Interviewer: Our starting design is a nanobody, and its target is a GemA/Gp16 family phage protein from Helicobacter.

Target: MKTIKANRKSLLCIIHTHPQYKTIKENNAWESWLLVRYGVESCKALCDDELREVIGIFNGHISDRDFVKREHRGEMISGSQERKIAALLALLGWGDGAYCKFVKRQIGDLKLPHTLSKSEATCVITGLQKIVGER

Nanobody: QVQLQESGGGLVQAGGSLRLSCAASGSISSFDALGWYRQAPGKLRELVAAIASDGYTLYADSVKGRFTISRDNAKNTVYLQMNSLKAEDTAVYYCNAVRGSYDGGYDYWGQGTQVTVSS

Computed backbone of the complex, before any changes:
């Protein structure tokens, strides 16, 4: 599967010019669309990988029905996700300083693990896994 | 408030070319995205091409290799060069501009220009 290689500004251009986005926006439904799927009110809170997922949903490469049925994904971090983050940080040997720099870069804001949304936690876990290289 | 005006549409034979222009009443360098859409009677509006403020371009699969979007900031104009036209390209073409980096802020639309491709 080809990953969209575009900086954040280009990803937002792709989303905002997409016909699916235009329809959602014209129906005053964009914030609701984001809230249901990601638990956020704005694309500002999405990481680049989540922006790529939005594009994938719009293009039909990712099933939208699976996202709608994942209501709890817009809620706060699960215990399982929190434990996963803790394990990855321990494996990396990272203290709070390294975590804070990473989270700010990854999700655009500084948040403690227990205050992350489910979608933010997914972005953090994915990024930490890439650094660990466990695959 | 920005106004967009399309021009350059018309009747052309299949295999021919047209160049659409979209003149803006203000600076186009302030928009996050500029694009061309088209709508044939009884069909949904579809994206044809878009250009981001950093120069990133994207095209509908049906027009890749035949159409080129470009812009001229000095003339506050965005262009669509359409080559190797087919009957299926017949539609009203609309210019669109987006201001607002995250949630698409305001959309500005032109009134459209008719492109008709005859066999």
């Amino acid at each position: 599967m080809k990953t969209i290689k575009a900086n954040r500004k280009s990803l937002l251009c792709i989303i905002h010019t997409h016909p699916q986005y235009k329809t959602i926006k014209e129906n005053n439904a964009w914030e609701s669309w984001l809230l249901v799927r990601y638990g956020v009110e704005s694309c500002k809170a999405l990481c680049d990988d989540e922006l790529r997922e939005v594009i994938g949903i719009f293009n039909g490469h990712i099933s939208d029905r699976d996202f709608v049925k994942r209501e709890h994904r817009g809620e706060m971090i699960s215990g399982s996700q929190e434990r996963k983050i803790a394990a990855l940080l321990a494996l990396l040997g990272w203290g709070d300083g390294a975590y804070c720099k990473f989270v700010k870069r990854q999700i655009g804001d500084l948040k403690l693990p227990h205050t992350l949304s489910k979608s933010e936690a997914t972005c953090v876990i994915t990024g930490l896994q890439k650094i660990v290289g466990e695959r | 408030q920005v106004q967009l005006q399309e021009s350059g549409g018309g009747l052309v034979q299949a295999g021919g070319s047209l160049r659409l222009s979209c003149a803006a009443s203000g600076s186009i360098s302030s928009f996050d995205a500029l694009g061309w859409y088209r709508q044939a009677p009884g069909k949904l509006r579809e994206l044809v091409a878009a250009i981001a403020s950093d120069g990133y371009t994207l095209y509908a699969d049906s027009v890749k290799g035949r159409f080129t979007i470009s812009r001229d900031n000095a003339k506050n104009t965005v262009y669509l060069q359409m080559n190797s036209l087919k009957a299926e390209d017949t539609a009203v073409y609309y210019c669109n501009a987006v201001r607002g980096s995250y949630d698409g802020g305001y959309d500005y639309w032109g009134q459209g220009t008719q492109v008709t491709v005859s066999s």

How does it sit?

Designer: It has no convincing placement on the target. All structures and binding effects here are computed, not measured. Numbering runs sequentially along each chain; mutations are in the nanobody, and their contact partners belong to the target.

Interviewer: We begin in CDR3 with Gly100Ser/Ser101Gly/Asp103His, where no earlier contacts can be assigned. What happens?

Designer: Predicted affinity increases greatly, making this our baseline. The Gly101 backbone hydrogen-bonds to target Ser42, His103 hydrogen-bonds to Glu41, and Ser100 grazes His16, Ser42 and Lys44. Removing a negative charge near Glu41 may help, though the mutations share the credit.

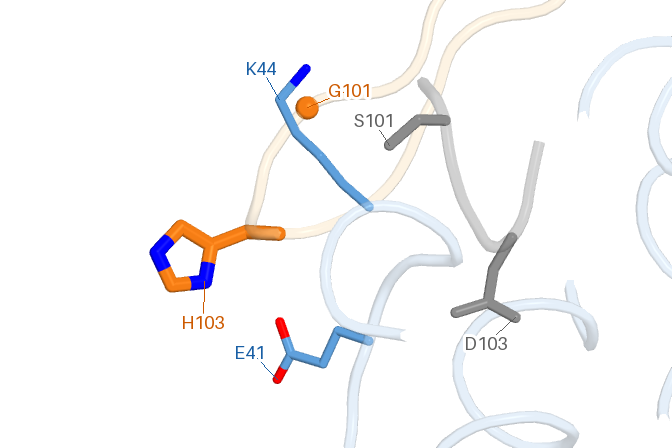
Asp103His and Ser101Gly near target Glu41 and Lys44, with old side chains gray, new ones orange and target residues blue. The close-ups each come from a single predicted structure, whose polar contacts are dashed; the description keeps to bonds found in a majority of the models.

Interviewer: What about Ala52Gln/Asn96Asp/Val98Gln? Ala52 in CDR2 rests against target Cys13, while in CDR3, Asn96 hydrogen-bonds to Lys22 and Val98 lies against His16.

Designer: The modelled interaction gets much weaker, with no reliable pose. Long, polar glutamines may be poor substitutes for compact nonpolar contacts.

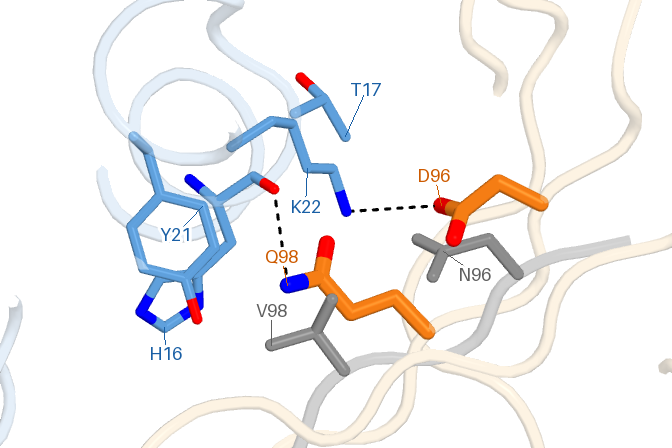
Val98Gln and Asn96Asp with target His16, Tyr21 and Lys22.

Interviewer: And Asp54Asn/Gly105Ser? Asp54 in CDR2 hydrogen-bonds to target Asn7 and touches Lys9; the Gly105 backbone in CDR3 bonds to Lys25.

Designer: That pair is predicted to be very damaging, leaving the placement uncertain. Losing a negative charge beside Lys9 could matter, as could losing glycine's flexibility.

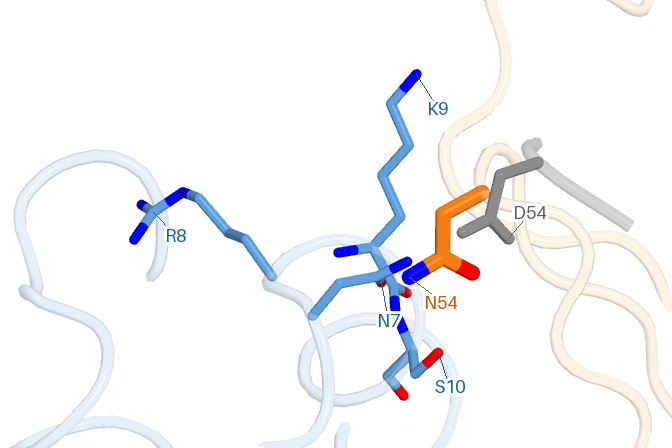
Asp54Asn beside target Asn7, Arg8 and Lys9.

Interviewer: Ala33Phe/Leu58Tyr/Gly104Phe adds aromatic rings. Ala33 in CDR1 meets target Cys13, Leu58 in CDR2 meets Ile14, and Gly104 in CDR3 skims Glu31, Glu41 and Ser42.

Designer: This variant is predicted to bind far more weakly and finds no clear position. The rings may need more room than these sites offer.

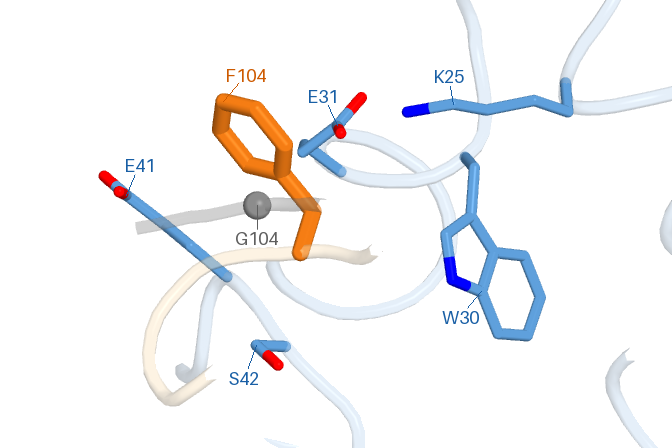
Gly104Phe near target Glu31, Glu41 and Ser42.

Interviewer: How does Gly105Ser/Tyr106Asp fare? Gly105 has that backbone bond to target Lys25, and Tyr106 has no consistent partner.

Designer: Predicted affinity decreases, so the baseline stands. Ser105 hydrogen-bonds to Tyr21 and nestles against it and His16, while Asp106 stays free. New hydrogen bonds form elsewhere, but nanobody Asp32 loses His16 and Leu47 loses Thr17. The rearrangement seems to cost more than it returns.

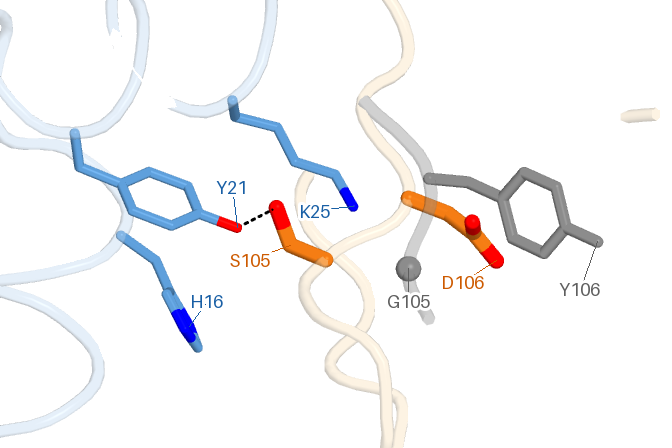
Gly105Ser and Tyr106Asp with target His16, Tyr21 and Lys25.

Interviewer: Suppose we take Tyr102His/Tyr106Asp instead. Tyr102 in CDR3 leans on target Lys44.

Designer: That is predicted to be helpful, and it becomes the baseline. His102 only brushes Glu41, and Asp106 still lacks a steady partner. Elsewhere, nanobody Val98 reaches Tyr21, while Gly104 and Asp107 engage Lys25, although hydrogen bonds from Asp32 to His16 and Asp107 to Tyr21 disappear. The benefit may come indirectly, from the loop resettling.

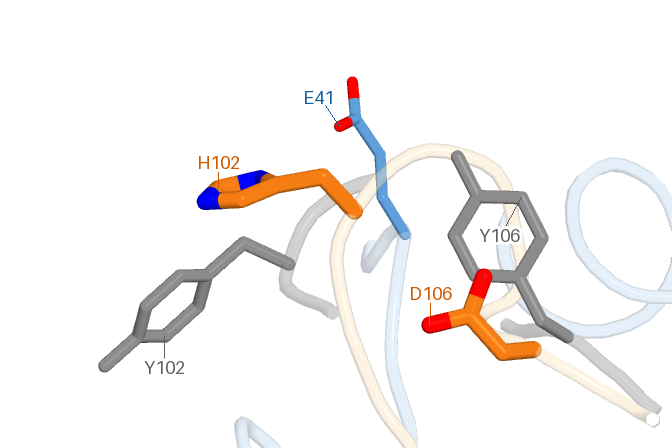
Tyr102His and Tyr106Asp, shown with target Glu41.

Interviewer: Next is Ala33Val/Tyr56Arg/Ser100Tyr. Ala33 touches target Cys13, Tyr56 in CDR2 covers Ser10 and Ile14, and Ser100 now sits against Lys44.

Designer: Predicted affinity decreases sharply, and no dependable pose remains. Valine and tyrosine may crowd their sites, while arginine brings charge to nonpolar Ile14.

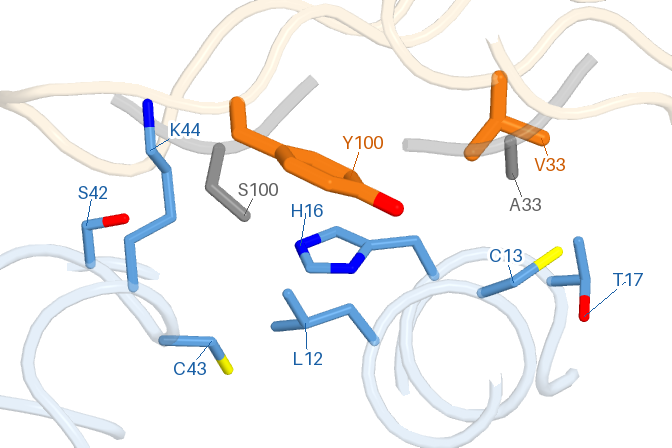
Ser100Tyr and Ala33Val near target Cys13, His16 and Lys44.

Interviewer: Ser100Gly/Gly101Ser/Asp106Tyr restores starting residues. Ser100 contacts target Lys44, the Gly101 backbone bonds to Ser42, and Asp106 has no regular contact.

Designer: The reversal is predicted to be very harmful, and the pose becomes uncertain. Tyr106 was present in an earlier well-placed baseline, so I suspect the swap at 100 and 101, which may reshape the turn.

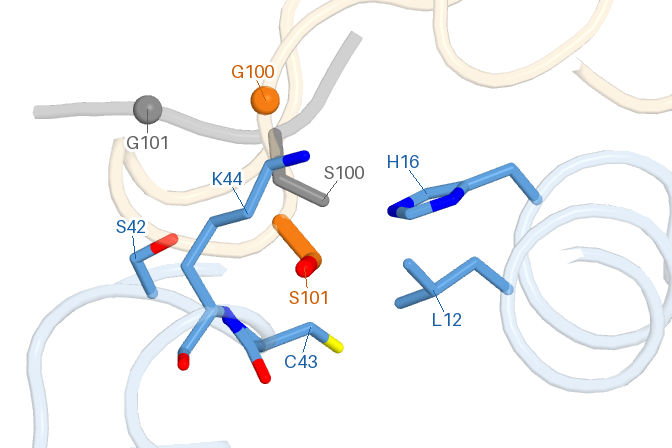
Ser100Gly and Gly101Ser beside target Ser42 and Lys44.

Interviewer: What of Ser53Asn/Asn96Ile/Gly104Asp? Ser53 in CDR2 grazes target Lys9, Asn96 hydrogen-bonds to Lys22, and the Gly104 backbone bonds to Lys25.

Designer: The modelled interaction gets far weaker, without a settled arrangement. Isoleucine's side chain cannot hydrogen-bond, and aspartate may be repelled by target Glu31 and Glu41.

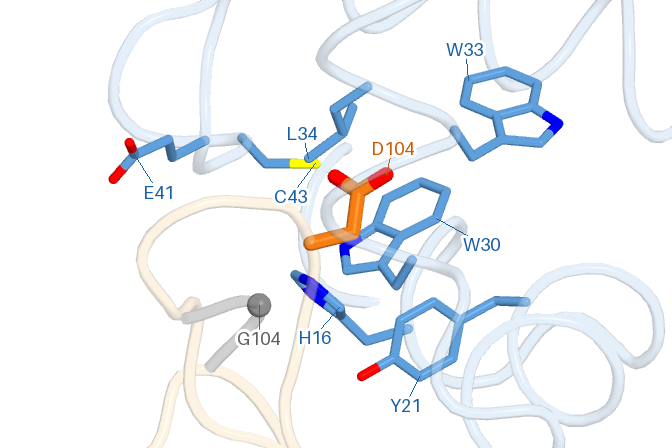
Gly104Asp with target Trp30 and Glu41.

Interviewer: Consider Asp32Lys/Ala52Pro/Asp107Leu. Asp32 in CDR1 touches target Leu12 and His16 and forms a salt bridge with Lys44. Ala52 meets Cys13. Asp107 in CDR3 pairs with Lys22 and rests on Lys25.

Designer: These are predicted to be highly damaging, with no trustworthy placement. Both acidic partners for those lysines are removed, and proline may distort CDR2.

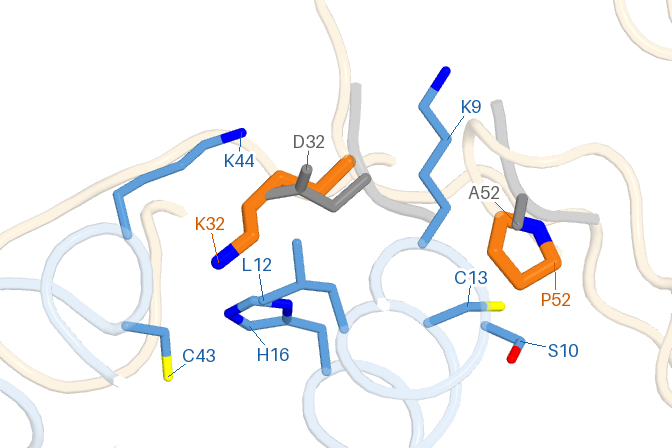
Asp32Lys and Ala52Pro near target Cys13, His16 and Lys44.

Interviewer: And Asp54Thr/Leu58Ile/Asp107Tyr? The originals contact target Asn7 and Lys9, Ile14, and Lys22 and Lys25, respectively.

Designer: The nanobody is predicted to bind much more weakly, and its position is unresolved. Again, removing negative charges from beside target lysines is a plausible cause.

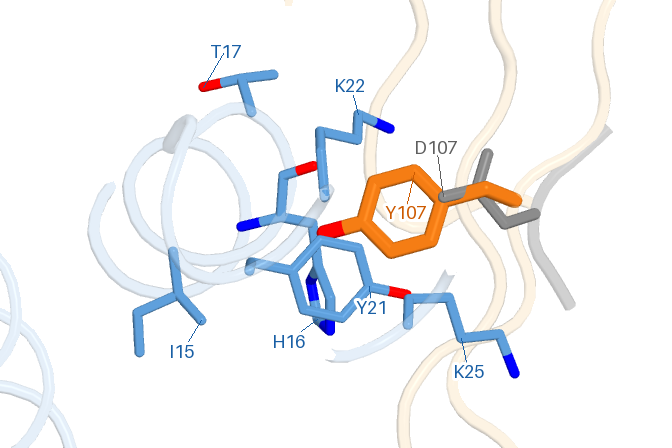
Asp107Tyr beside target Tyr21, Lys22 and Lys25.

Interviewer: How about His103Asn/Gly104Ser? His103 now lightly touches target Lys25 and Glu31, and Gly104 bonds to Lys25 through its backbone.

Designer: The pair is predicted to be harmful, so we keep the baseline. Asn103 holds no lasting contact, and Ser104 only skims Lys25 and Glu31. The lost backbone bond may contribute, but I cannot separate the two mutations.

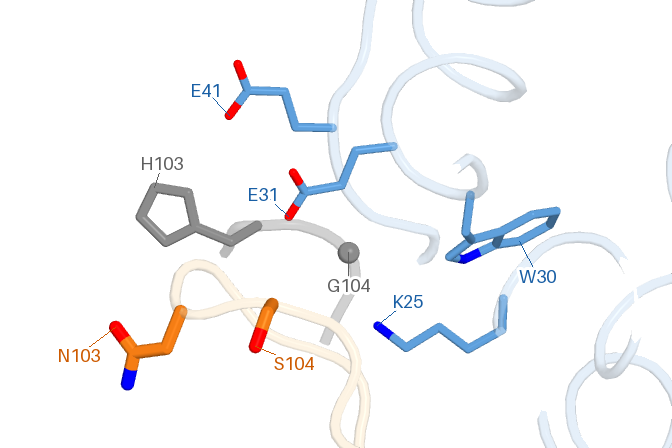
Gly104Ser and His103Asn near target Lys25, Glu31 and Glu41.

Interviewer: Then Ala52Tyr/Val98Ile/Gly104Arg, where the old residues meet target Cys13, His16 and Tyr21, and Lys25, respectively?

Designer: Predicted affinity decreases steeply, with no credible pose. Tyrosine may not fit against Cys13, and arginine may be too long for position 104.

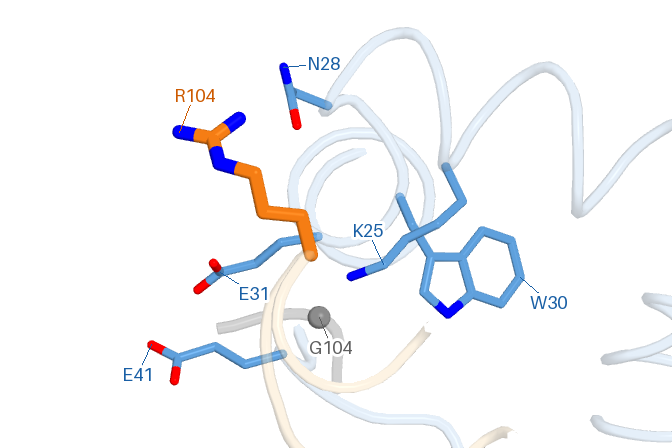
Gly104Arg with target Lys25, Trp30 and Glu31.

Interviewer: What does Leu58Phe/Asn96Arg/Ser100His do? Leu58 lies against target Ile14, Asn96 bonds to Lys22, and Ser100 touches Lys44.

Designer: It is predicted to be severely damaging, leaving no defined placement. Arginine would face a like charge in Lys22, and both rings could crowd their neighbours.

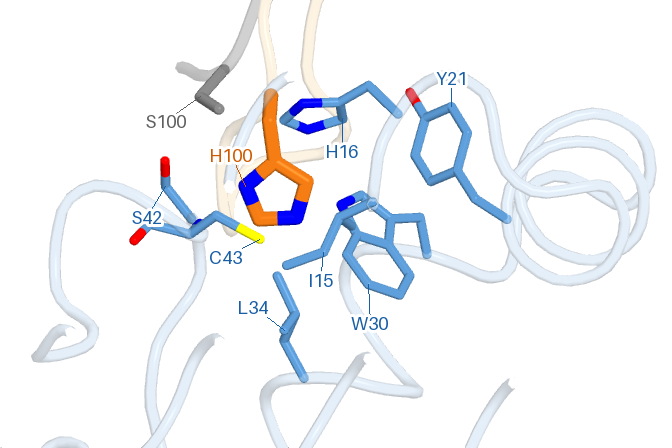
Ser100His near target His16, Tyr21 and Ser42.

Interviewer: And Asn96Thr/Val98Tyr/Gly104Ser? Asn96 bonds to target Lys22, Val98 rests on His16 and Tyr21, and Gly104 bonds to Lys25.

Designer: The modelled interaction gets stronger, giving a new baseline. Thr96 retains the Lys22 bond. Tyr98 keeps valine's contacts and adds a hydrogen bond to His16. Ser104 bonds to Lys25 and Glu31. Nanobody Tyr37 shifts from Lys22 toward Thr17 and Pro19, and Gly101 switches from Ser42 to Lys44. Ser104 also appeared in a less favorable round, so its value probably depends on its neighbours.

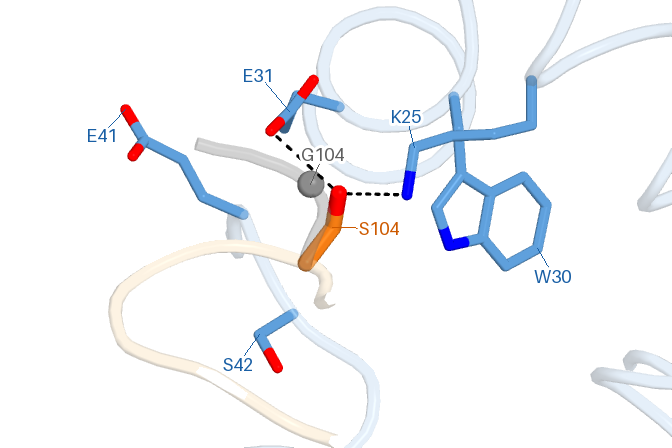
Gly104Ser beside target Lys25, Trp30 and Glu31.

Interviewer: What happens with Gly101Phe/Ser104Arg? The Gly101 backbone bonds to target Lys44, and Ser104 to Lys25 and Glu31.

Designer: This is predicted to bind far more weakly, with no reliable pose. Bulky side chains may disrupt the turn supporting those bonds.

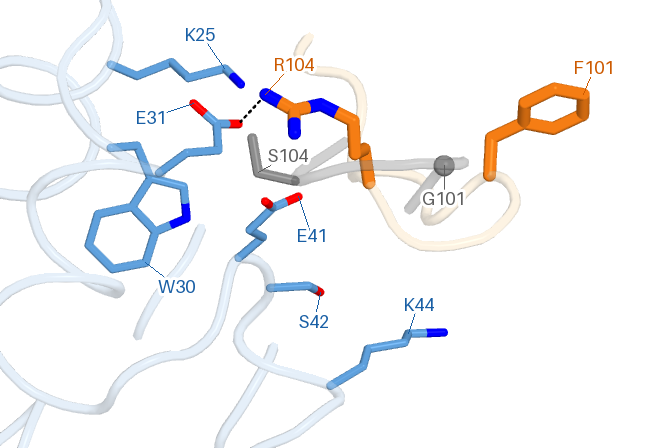
Ser104Arg and Gly101Phe near target Lys25, Glu31 and Lys44.

Interviewer: Which design comes out best overall?

Designer: The one combining Gly100Ser/Ser101Gly/Asp103His, Tyr102His/Tyr106Asp and Asn96Thr/Val98Tyr/Gly104Ser, all in CDR3. It is predicted to bind much more tightly than the start, although confidence in its interface is only moderate.

Its sequence: QVQLQESGGGLVQAGGSLRLSCAASGSISSFDALGWYRQAPGKLRELVAAIASDGYTLYADSVKGRFTISRDNAKNTVYLQMNSLKAEDTAVYYCTAYRSGHHSGDDYWGQGTQVTVSS

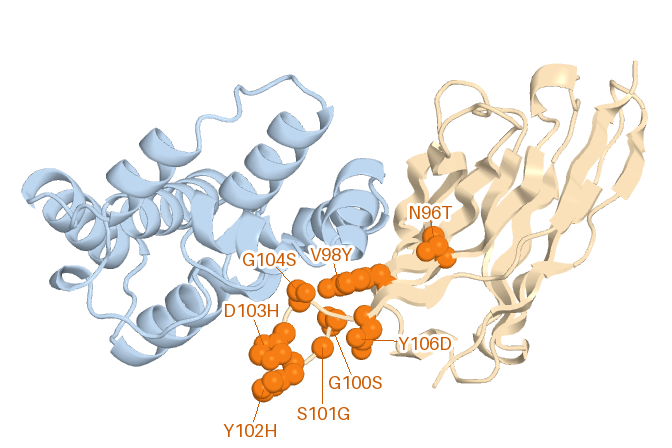
The whole final complex, with the target pale blue, the nanobody pale orange and side chains differing from the start as orange spheres.

Interviewer: So what does this target want from a binder?

Designer: The predictions favor close packing along its helix: small Ala33 and Ala52 against target Cys13, Tyr56 and Leu58 against Ile14, and Tyr37, Leu47 and Ala50 around Thr17. Aromatic Tyr98 suits target His16 and Tyr21.

They also favor complementary polar groups: nanobody Asp54 near target Lys9, Asp107 between Lys22 and Lys25, Thr96 bonding to Lys22, and framework Arg45 and Trp109 meeting Glu26. Small residues at 100, 101, 104 and 105 appear to let CDR3 reach target Lys25, Glu31, Ser42 and Lys44.

Avoid bulk at those small positions, positive charges facing the target's lysines, and removal of the aspartates beside them. Since every round combines mutations, each single-position preference remains an inference.